# Side-chain replacements in a nanobody against a Rhabditida histone acetyltransferase

The starting design is a nanobody of 117 residues, modelled against a largely helical patch of a histone acetyltransferase from Rhabditida. The target sequence may be just one domain of that protein.

Target: MTFDIVGSLPTPDPPALSKPWHQSVNKDLRNHIVGKIVKEIFPSIDSAAMQDQRIKDLILYARKVEKERFETASDKEEYYYLLAEHIYKIRKYLQEKKNRRLEQSQRSGDDPSLPSL

Starting nanobody: DVQLVESGGGVVQPGGSLRLSCVASGYISSFAVTGWYRQAPGKEREKVAHIFLDGSTTYADSAKGRFTISRDESKNTVYLQMNSLRPEDTAAYYCRAVRSDTLRVYWGQGTLVTVSS

Predicted structure:
């Protein structure tokens, strides 16, 4: 049974400046998107993880990402595309970080060769 | 993974009609948004129309009253009905979609529409 983080999220902050298209996006949709961002970074989140400060910080980050795009976009389609662009960057960053850890682990397991004269 | 394929382009006289299709394969859930874009030679790609998961639609000013975006979920297909075509509608037409679950973005390869007398 998959944990639904959306039910645990507080109400999103309103935008600093309201735009006409904002009326087509309710608070539940905004929280659903925040949940997608969180799941992208930490796919195995559960109710116990919600007590972890690192998960609370991740949720705050995801809220900031969503709110900035909600405020910046000029229409609903751009909102989705700006979010998708940022999630792509997160996904790419996490893969690069994973690759560097694997390379360092492989190098650490090699016997160093000493130069012989 | 997901593939979008456009069809229905062709050569038509001014005042004519065409119906474009965007068929999704490899994806069994829903798209948060699907849109049509077009690019005429030497011009920037521009949005034409979008349909959202809730069925709501938006149109560029150049498309309003002449073009209709619609969806048939049973066929995983989004349509663009283009009526009263003009020479300035000549372009390559592309579909673009965002998956509801991962917010990944996909583009089709395009279909060419030529409106000439």
């Amino acid at each position: 049974m998959t944990f639904d983080i959306v039910g645990s999220l507080p109400t999103p902050d309103p935008p600093a400046l309201s735009k006409p298209w904002h009326q087509s996006v309710n608070k539940d949709l905004r929280n659903h998107i925040v949940g997608k961002i969180v799941k992208e970074i930490f796919p195995s989140i559960d109710s116990a993880a919600m007590q972890d400060q690192r998960i609370k910080d991740l949720i705050l980050y995801a809220r900031k990402v969503e709110k900035e795009r909600f405020e910046t976009a000029s229409d609903k389609e751009e909102y989705y595309y700006l979010l998708a662009e940022h999630i792509y960057k997160i996904r790419k960053y996490l893969q690069e970080k994973k690759n560097r850890r694997l390379e360092q682990s492989q190098r650490s397991g090699d016997d160093p060769s000493l130069p012989s004269l | 993974d997901v593939q979008l394929v456009e069809s229905g382009g062709g050569v038509v006289q001014p005042g004519g009609s065409l119906r474009l299709s965007c068929v999704a394969s490899g994806y069994i859930s829903s798209f948060a948004v699907t849109g049509w874009y077009r690019q005429a030679p030497g011009k920037e790609r521009e949005k034409v129309a979008h349909i959202f998961l809730d069925g709501s639609t938006t149109y560029a000013d150049s498309a309003k009253g002449r073009f209709t975006i619609s969806r048939d979920e049973s066929k995983n297909t989004v349509y663009l009905q283009m009526n009263s075509l003009r020479p300035e509608d000549t372009a390559a037409y592309y579909c673009r979609a965002v998956r509801s679950d991962t917010l990944r973005v996909y583009w089709g390869q395009g279909t060419l529409v030529t409106v000439s007398s």

Numbering runs sequentially along each chain. The nanobody's CDR1 and CDR2 loops, helped by framework Lys47, meet the target's Asp75, Lys76, Glu77 and Tyr80, while CDR3 lies against the target's Tyr81, Ile87 and Arg91.

All structures and effects here are computed, with each outcome drawn from comparing predicted interfaces rather than from measurement. Each step alters the baseline, the most favorable design up to that point.

## Serine 100 to asparagine

What happens when CDR3's Ser100, which only grazes the target's His32 and Lys36, becomes asparagine?

The replacement is predicted to boost binding, and it becomes the baseline. Asn100 forms a backbone hydrogen bond with Lys36, which may anchor the loop well enough to outweigh the lost contact between the nanobody's Val105 and the target's Tyr81.

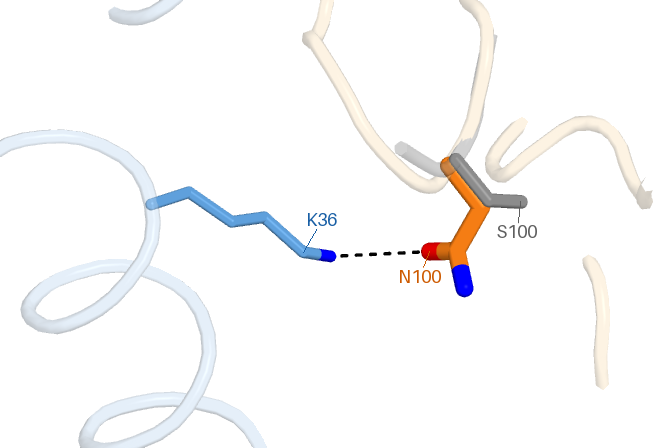
Serine 100 to asparagine beside Lys36, with the old side chain gray, the new one orange and the target's residue blue. These views use one predicted model apiece and draw its polar contacts as dashes; only those that persist from model to model count as bonds in the text.

## Threonine 58 to tyrosine

Thr58 in CDR2 hydrogen-bonds to the target's Glu77. How does tyrosine fare there?

Predicted binding diminishes sharply. Tyr58 finds no lasting partner, and although the nanobody's Tyr37 and Arg96 now engage Glu77, Asn100 loses its bond. The long ring probably cannot place its hydroxyl where threonine does.

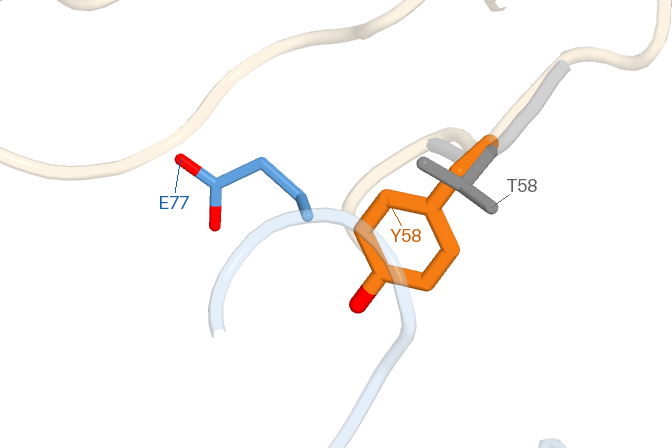
Threonine 58 to tyrosine, with the target's Glu77.

## Asparagine 100 to phenylalanine

What does phenylalanine do in place of Asn100, with its backbone bond to the target's Lys36?

It is predicted to diminish binding greatly. The nanobody can no longer be placed reliably, so contacts offer no explanation, though a bulky nonpolar ring may suit this spot poorly.

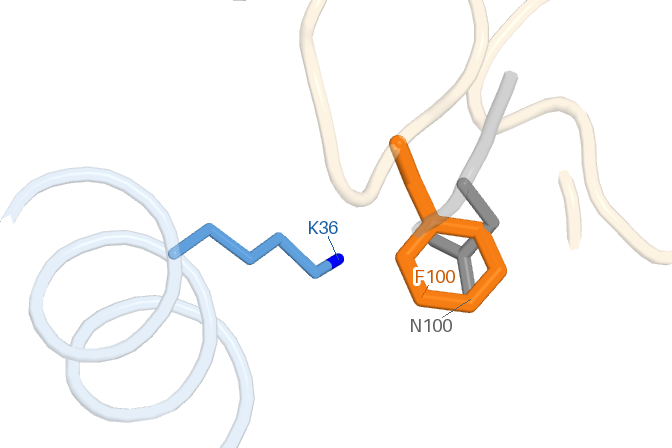
Asparagine 100 to phenylalanine near the target's Lys36, with the variant overlaid on the earlier pose.

## Arginine 104 to lysine

CDR3's Arg104 rests against the target's Arg91, despite their shared positive charge. Does lysine make a difference?

Predicted binding stays about level, and the baseline keeps arginine. Lys104 preserves both the contact and the like-charge pairing.

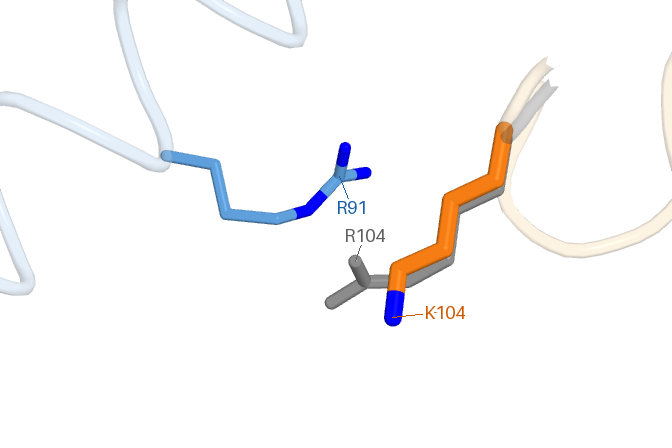
Arginine 104 to lysine, with the target's Arg91.

## Phenylalanine 52 to leucine

Phe52 in CDR2 lies against the target's Lys76, Glu77 and Tyr80. What follows if it becomes leucine?

Binding is predicted to diminish. Leu52 touches the same residues, but despite some new contacts elsewhere, the salt bridges from the nanobody's Lys47 to Glu77 and from its Asp54 to Lys76 disappear. The flat ring may position these neighbors better.

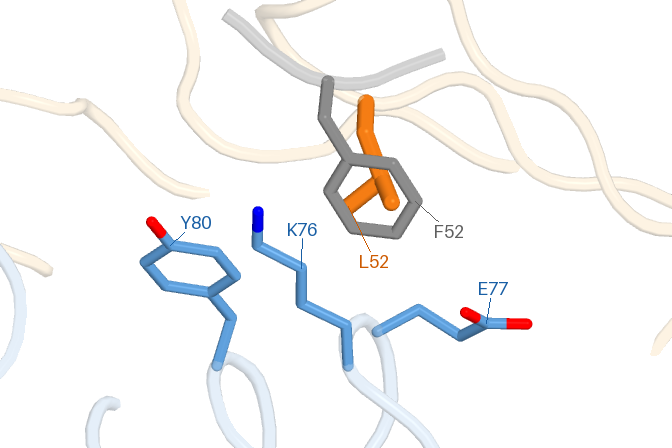
Phenylalanine 52 to leucine, with the target's Lys76, Glu77 and Tyr80.

## Phenylalanine 52 to tyrosine

And if Phe52, set against that same patch, gains a hydroxyl as tyrosine?

The model predicts greatly diminished binding. Tyr52 keeps Lys76 and Tyr80 but loses Glu77, and the nanobody's Asp54 bridge breaks. The site may have no room for the added polar group.

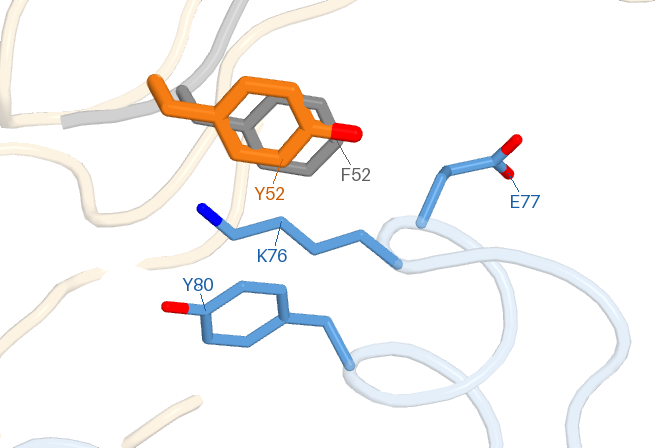
Phenylalanine 52 to tyrosine, with the target's Lys76, Glu77 and Tyr80.

## Arginine 104 to proline

What is the effect of proline in place of Arg104, the neighbor of the target's Arg91?

It is predicted to diminish binding. Pro104 removes the like charge but makes no consistent contact with the target. Lost packing or a constrained backbone could be responsible.

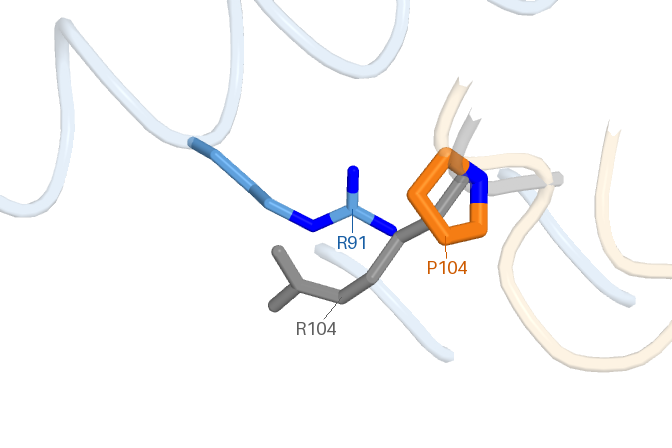
Arginine 104 to proline, with the target's Arg91.

## Arginine 104 to tyrosine

How does tyrosine compare with Arg104 alongside the target's Arg91?

Little changes in predicted binding, so arginine stays. Tyr104 lies against the target's Glu40, Ile87 and Arg91 and hydrogen-bonds to Glu40. Meanwhile, CDR3's backbone bonds rearrange, and the one from Thr102 to Arg91 goes, so gains and losses may cancel.

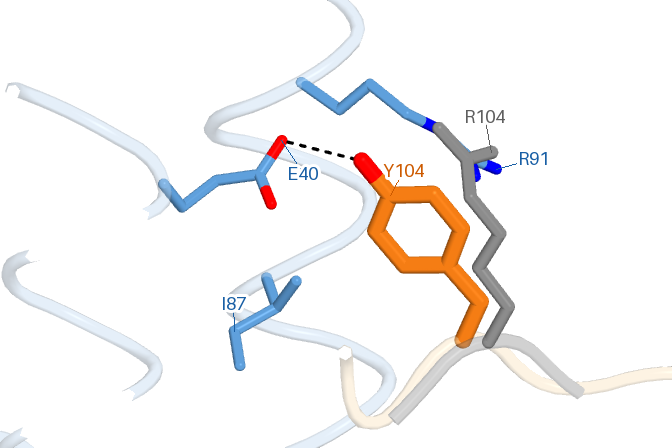
Arginine 104 to tyrosine, with the target's Glu40, Ile87 and Arg91.

## Valine 33 to phenylalanine

Val33 in CDR1 touches the target's Tyr80. What does phenylalanine bring here?

A steep drop in binding is predicted. Phe33 reaches Glu77 and Tyr81 as well, but the nanobody's His50 parts from Tyr81 and its Asp54 bridge to Lys76 is lost. The ring probably crowds its neighbors out of position.

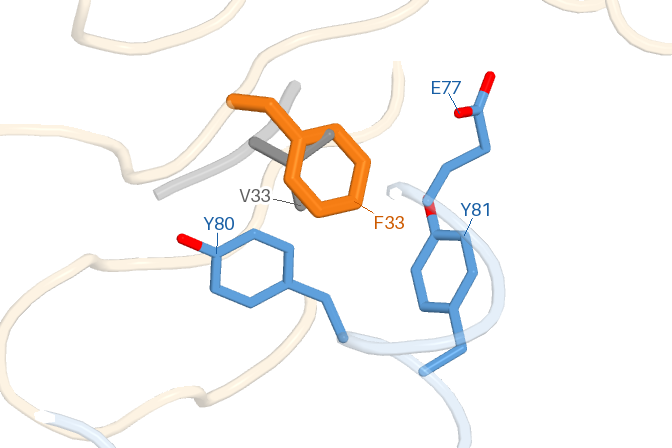
Valine 33 to phenylalanine, with the target's Glu77, Tyr80 and Tyr81.

## Phenylalanine 52 to aspartate

What if a negative charge replaces Phe52's ring beside the target's Lys76, Glu77 and Tyr80?

Aspartate is predicted to diminish binding severely. It forms a salt bridge with Lys76, but gives up the packing, and the nanobody's Thr58 loses its bond to Glu77. The charge pair seems a poor trade for the ring's broad surface.

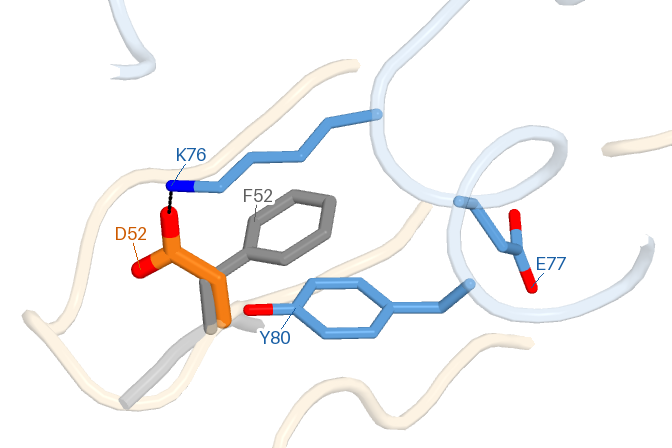
Phenylalanine 52 to aspartate, with the target's Lys76, Glu77 and Tyr80.

## Leucine 103 to phenylalanine

In the baseline, CDR3's Leu103 nestles against the target's Lys36, Tyr80 and Ile87. How does phenylalanine compare?

Binding is predicted to be much the same, and leucine remains. Phe103 additionally reaches the target's Ile33, Leu83 and Ala84. This mostly hydrophobic patch seems to accept either residue without rewarding extra size.

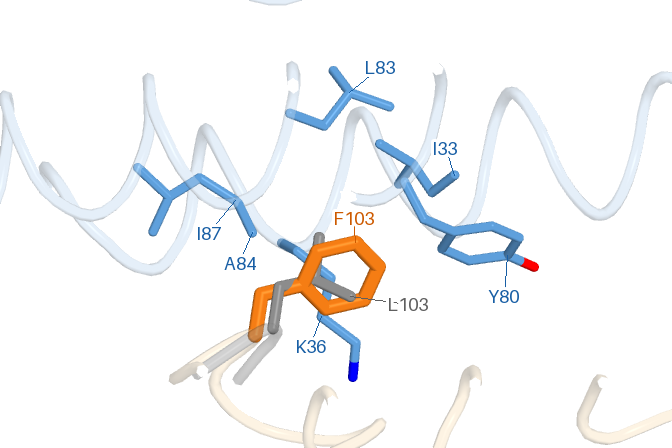
Leucine 103 to phenylalanine, with the target's Ile33, Lys36, Tyr80, Leu83, Ala84 and Ile87.

## Aspartate 101 to tyrosine

Asp101 in CDR3 only brushes the target's Lys36. What comes of making it tyrosine?

Predicted binding diminishes greatly. Tyr101 holds no stable contact, the nanobody shifts, and its His50 and Asp54 lose their links to Tyr81 and Lys76. Aspartate may support the loop's shape or complement the nearby positive charge.

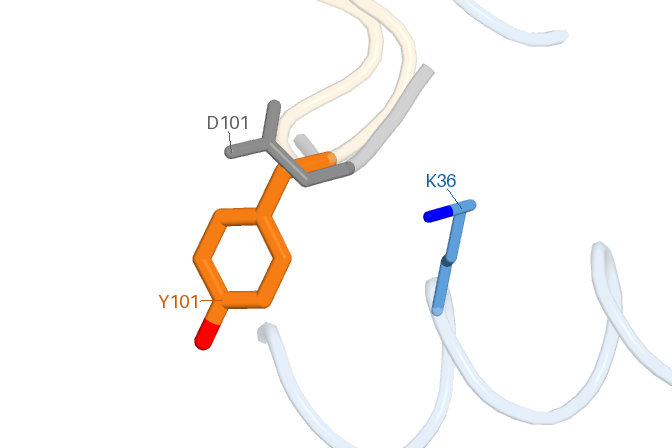
Aspartate 101 to tyrosine, with the target's Lys36.

## Phenylalanine 52 to glutamine

How does neutral, polar glutamine do where Phe52 meets the target's Lys76, Glu77 and Tyr80?

It is predicted to diminish binding by a wide margin. Gln52 retains only Lys76 and the pose moves, suggesting that a flexible polar chain cannot seat CDR2 as the ring does.

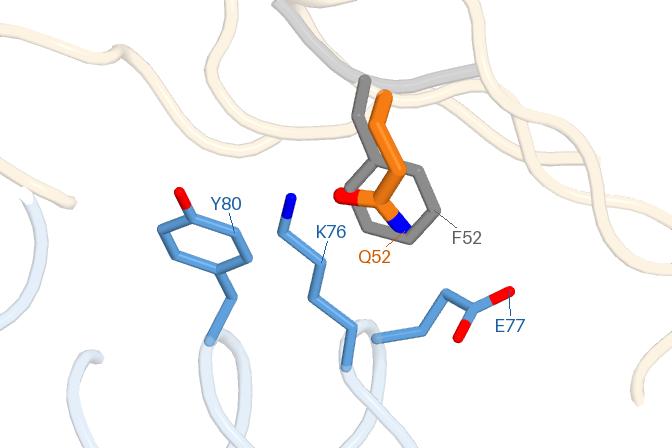
Phenylalanine 52 to glutamine, with the target's Lys76, Glu77 and Tyr80.

## Phenylalanine 52 to proline

What about proline, taking over from Phe52 at the same target patch?

The prediction is diminished binding. The nanobody adopts a different pose, with Pro52 against the target's Tyr81, so this result says little about proline's fit in the original site.

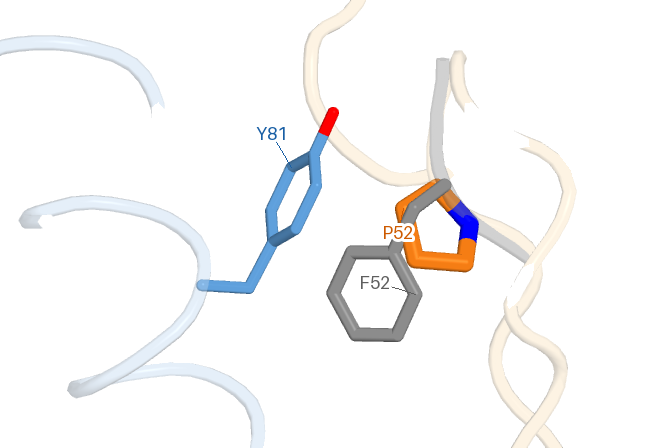
Phenylalanine 52 to proline near the target's Tyr81, with the old nanobody overlaid on the new pose.

## Arginine 104 to glutamine

Does it matter if Arg104, next to the target's Arg91, becomes uncharged glutamine?

Predicted binding hardly moves, and the baseline stands. Gln104 still touches Arg91. Across the replacements here, keeping that contact appears to matter more than charge.

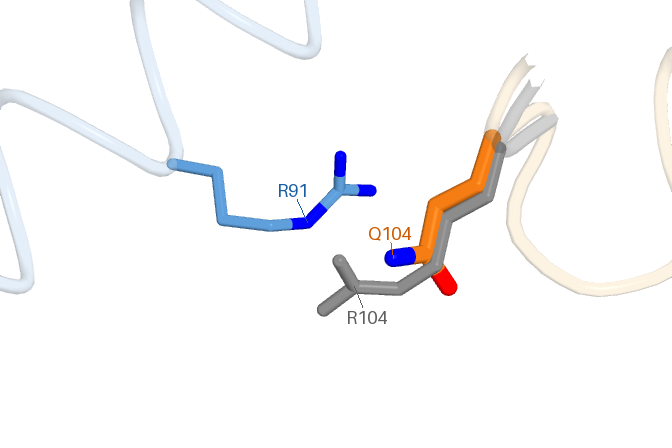
Arginine 104 to glutamine, with the target's Arg91.

## Valine 98 to alanine

CDR3's Val98 sits against the target's Tyr81. What results from trimming it to alanine?

Binding gets a predicted boost, and Ala98 joins Asn100 in the baseline. Ala98 scarcely reaches Tyr81, and the nanobody's His50 lets go of it. However, the nanobody's Val33 now meets that ring, its Arg96 gains a backbone hydrogen bond with Tyr81, and its Leu103 reaches Ala84. Less bulk may let the surrounding residues settle closer.

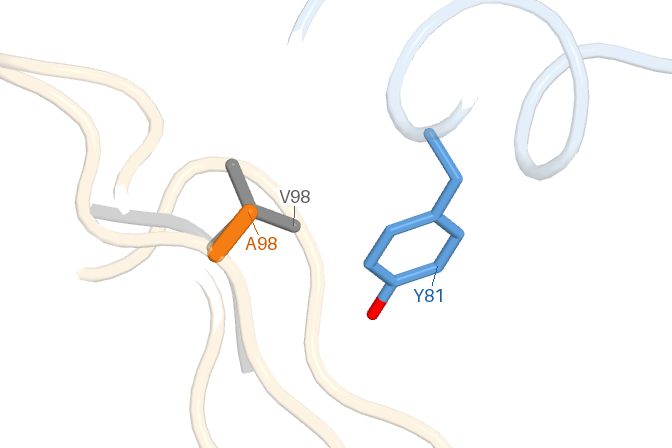
Valine 98 to alanine, with the target's Tyr81.

## Valine 33 to alanine

Val33 now contacts both Tyr80 and Tyr81 of the target. What does alanine do in its place?

It is predicted to diminish binding substantially. Ala33 keeps only Tyr80, and new contacts from the nanobody's His50 and Ser56 do not compensate. Since phenylalanine also fares poorly, valine seems close to the size this space needs.

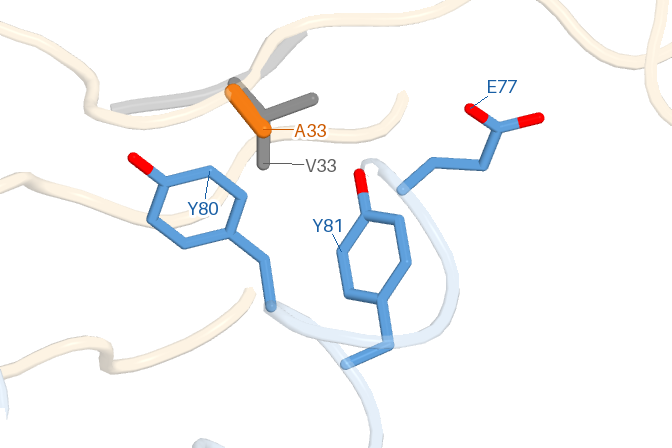
Valine 33 to alanine, with the target's Glu77, Tyr80 and Tyr81.

## Threonine 34 to isoleucine

Thr34 in CDR1 has no persistent contact with the target. Does isoleucine change anything?

Predicted binding is essentially unchanged, so threonine is kept. Ile34 also stays clear of the target, which probably explains the indifference.

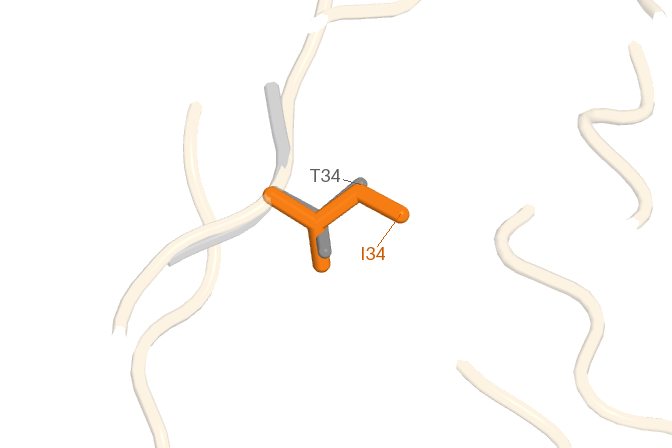
Threonine 34 to isoleucine, with no target residue near enough to draw.

## Aspartate 101 to tyrosine, with Ala98 present

Asp101 still just skims the target's Lys36. How does tyrosine fare on the present baseline?

Once more, binding is predicted to diminish greatly. This time no dependable pose emerges, leaving no contacts to interpret, but the repeated result suggests that Asp101 matters more than its light touch implies.

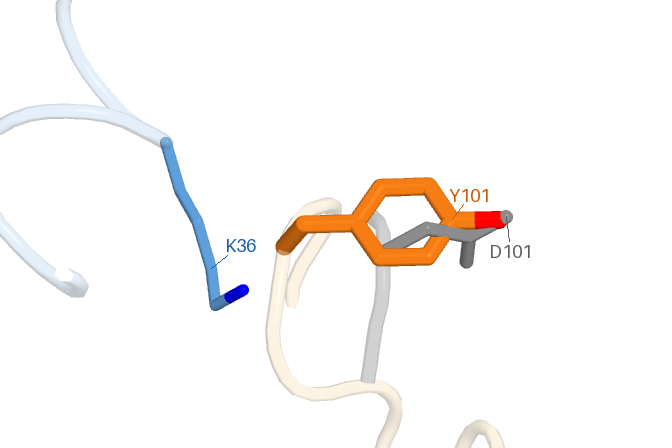
Aspartate 101 to tyrosine near the target's Lys36, with the variant overlaid on the earlier pose.

## The resulting design

The best design carries serine 100 to asparagine and valine 98 to alanine. It is predicted to bind better than the starting nanobody, and its interface is modelled with confidence.

Final nanobody: DVQLVESGGGVVQPGGSLRLSCVASGYISSFAVTGWYRQAPGKEREKVAHIFLDGSTTYADSAKGRFTISRDESKNTVYLQMNSLRPEDTAAYYCRAARNDTLRVYWGQGTLVTVSS

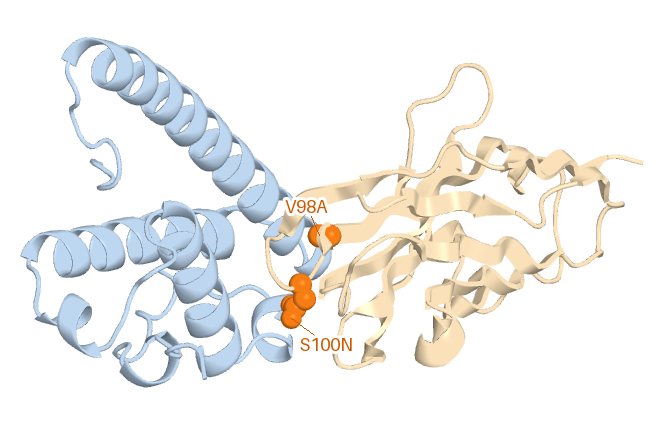
The whole final complex, with the target pale blue, the nanobody pale orange and the side chains that differ from the start as orange spheres.

## What this target wants from a binder

Around the target's Lys76, Glu77, Tyr80 and Tyr81, the predictions favor a precise fit: phenylalanine at nanobody position 52, valine at 33 and a small alanine at 98. Polar links surround this core, with the nanobody's Thr58 bonded to Glu77, its Asp54 paired with Lys76, and its Lys47 with Asp75 and Glu77, though the last two residues of the nanobody named here are never themselves replaced.

Toward the target's Lys36, the predictions favor asparagine at 100 and aspartate at 101. They leave more freedom at 103, where leucine or phenylalanine covers the patch around Ile87, and at 104, where arginine, lysine, glutamine and tyrosine all reach Arg91 to similar effect.

They argue against the aromatic rings tried at 33, 58, 100 and 101, alanine at 33, proline at 104 and every tested substitute for Phe52. On this surface, a larger side chain with more contacts is no guarantee of stronger predicted binding.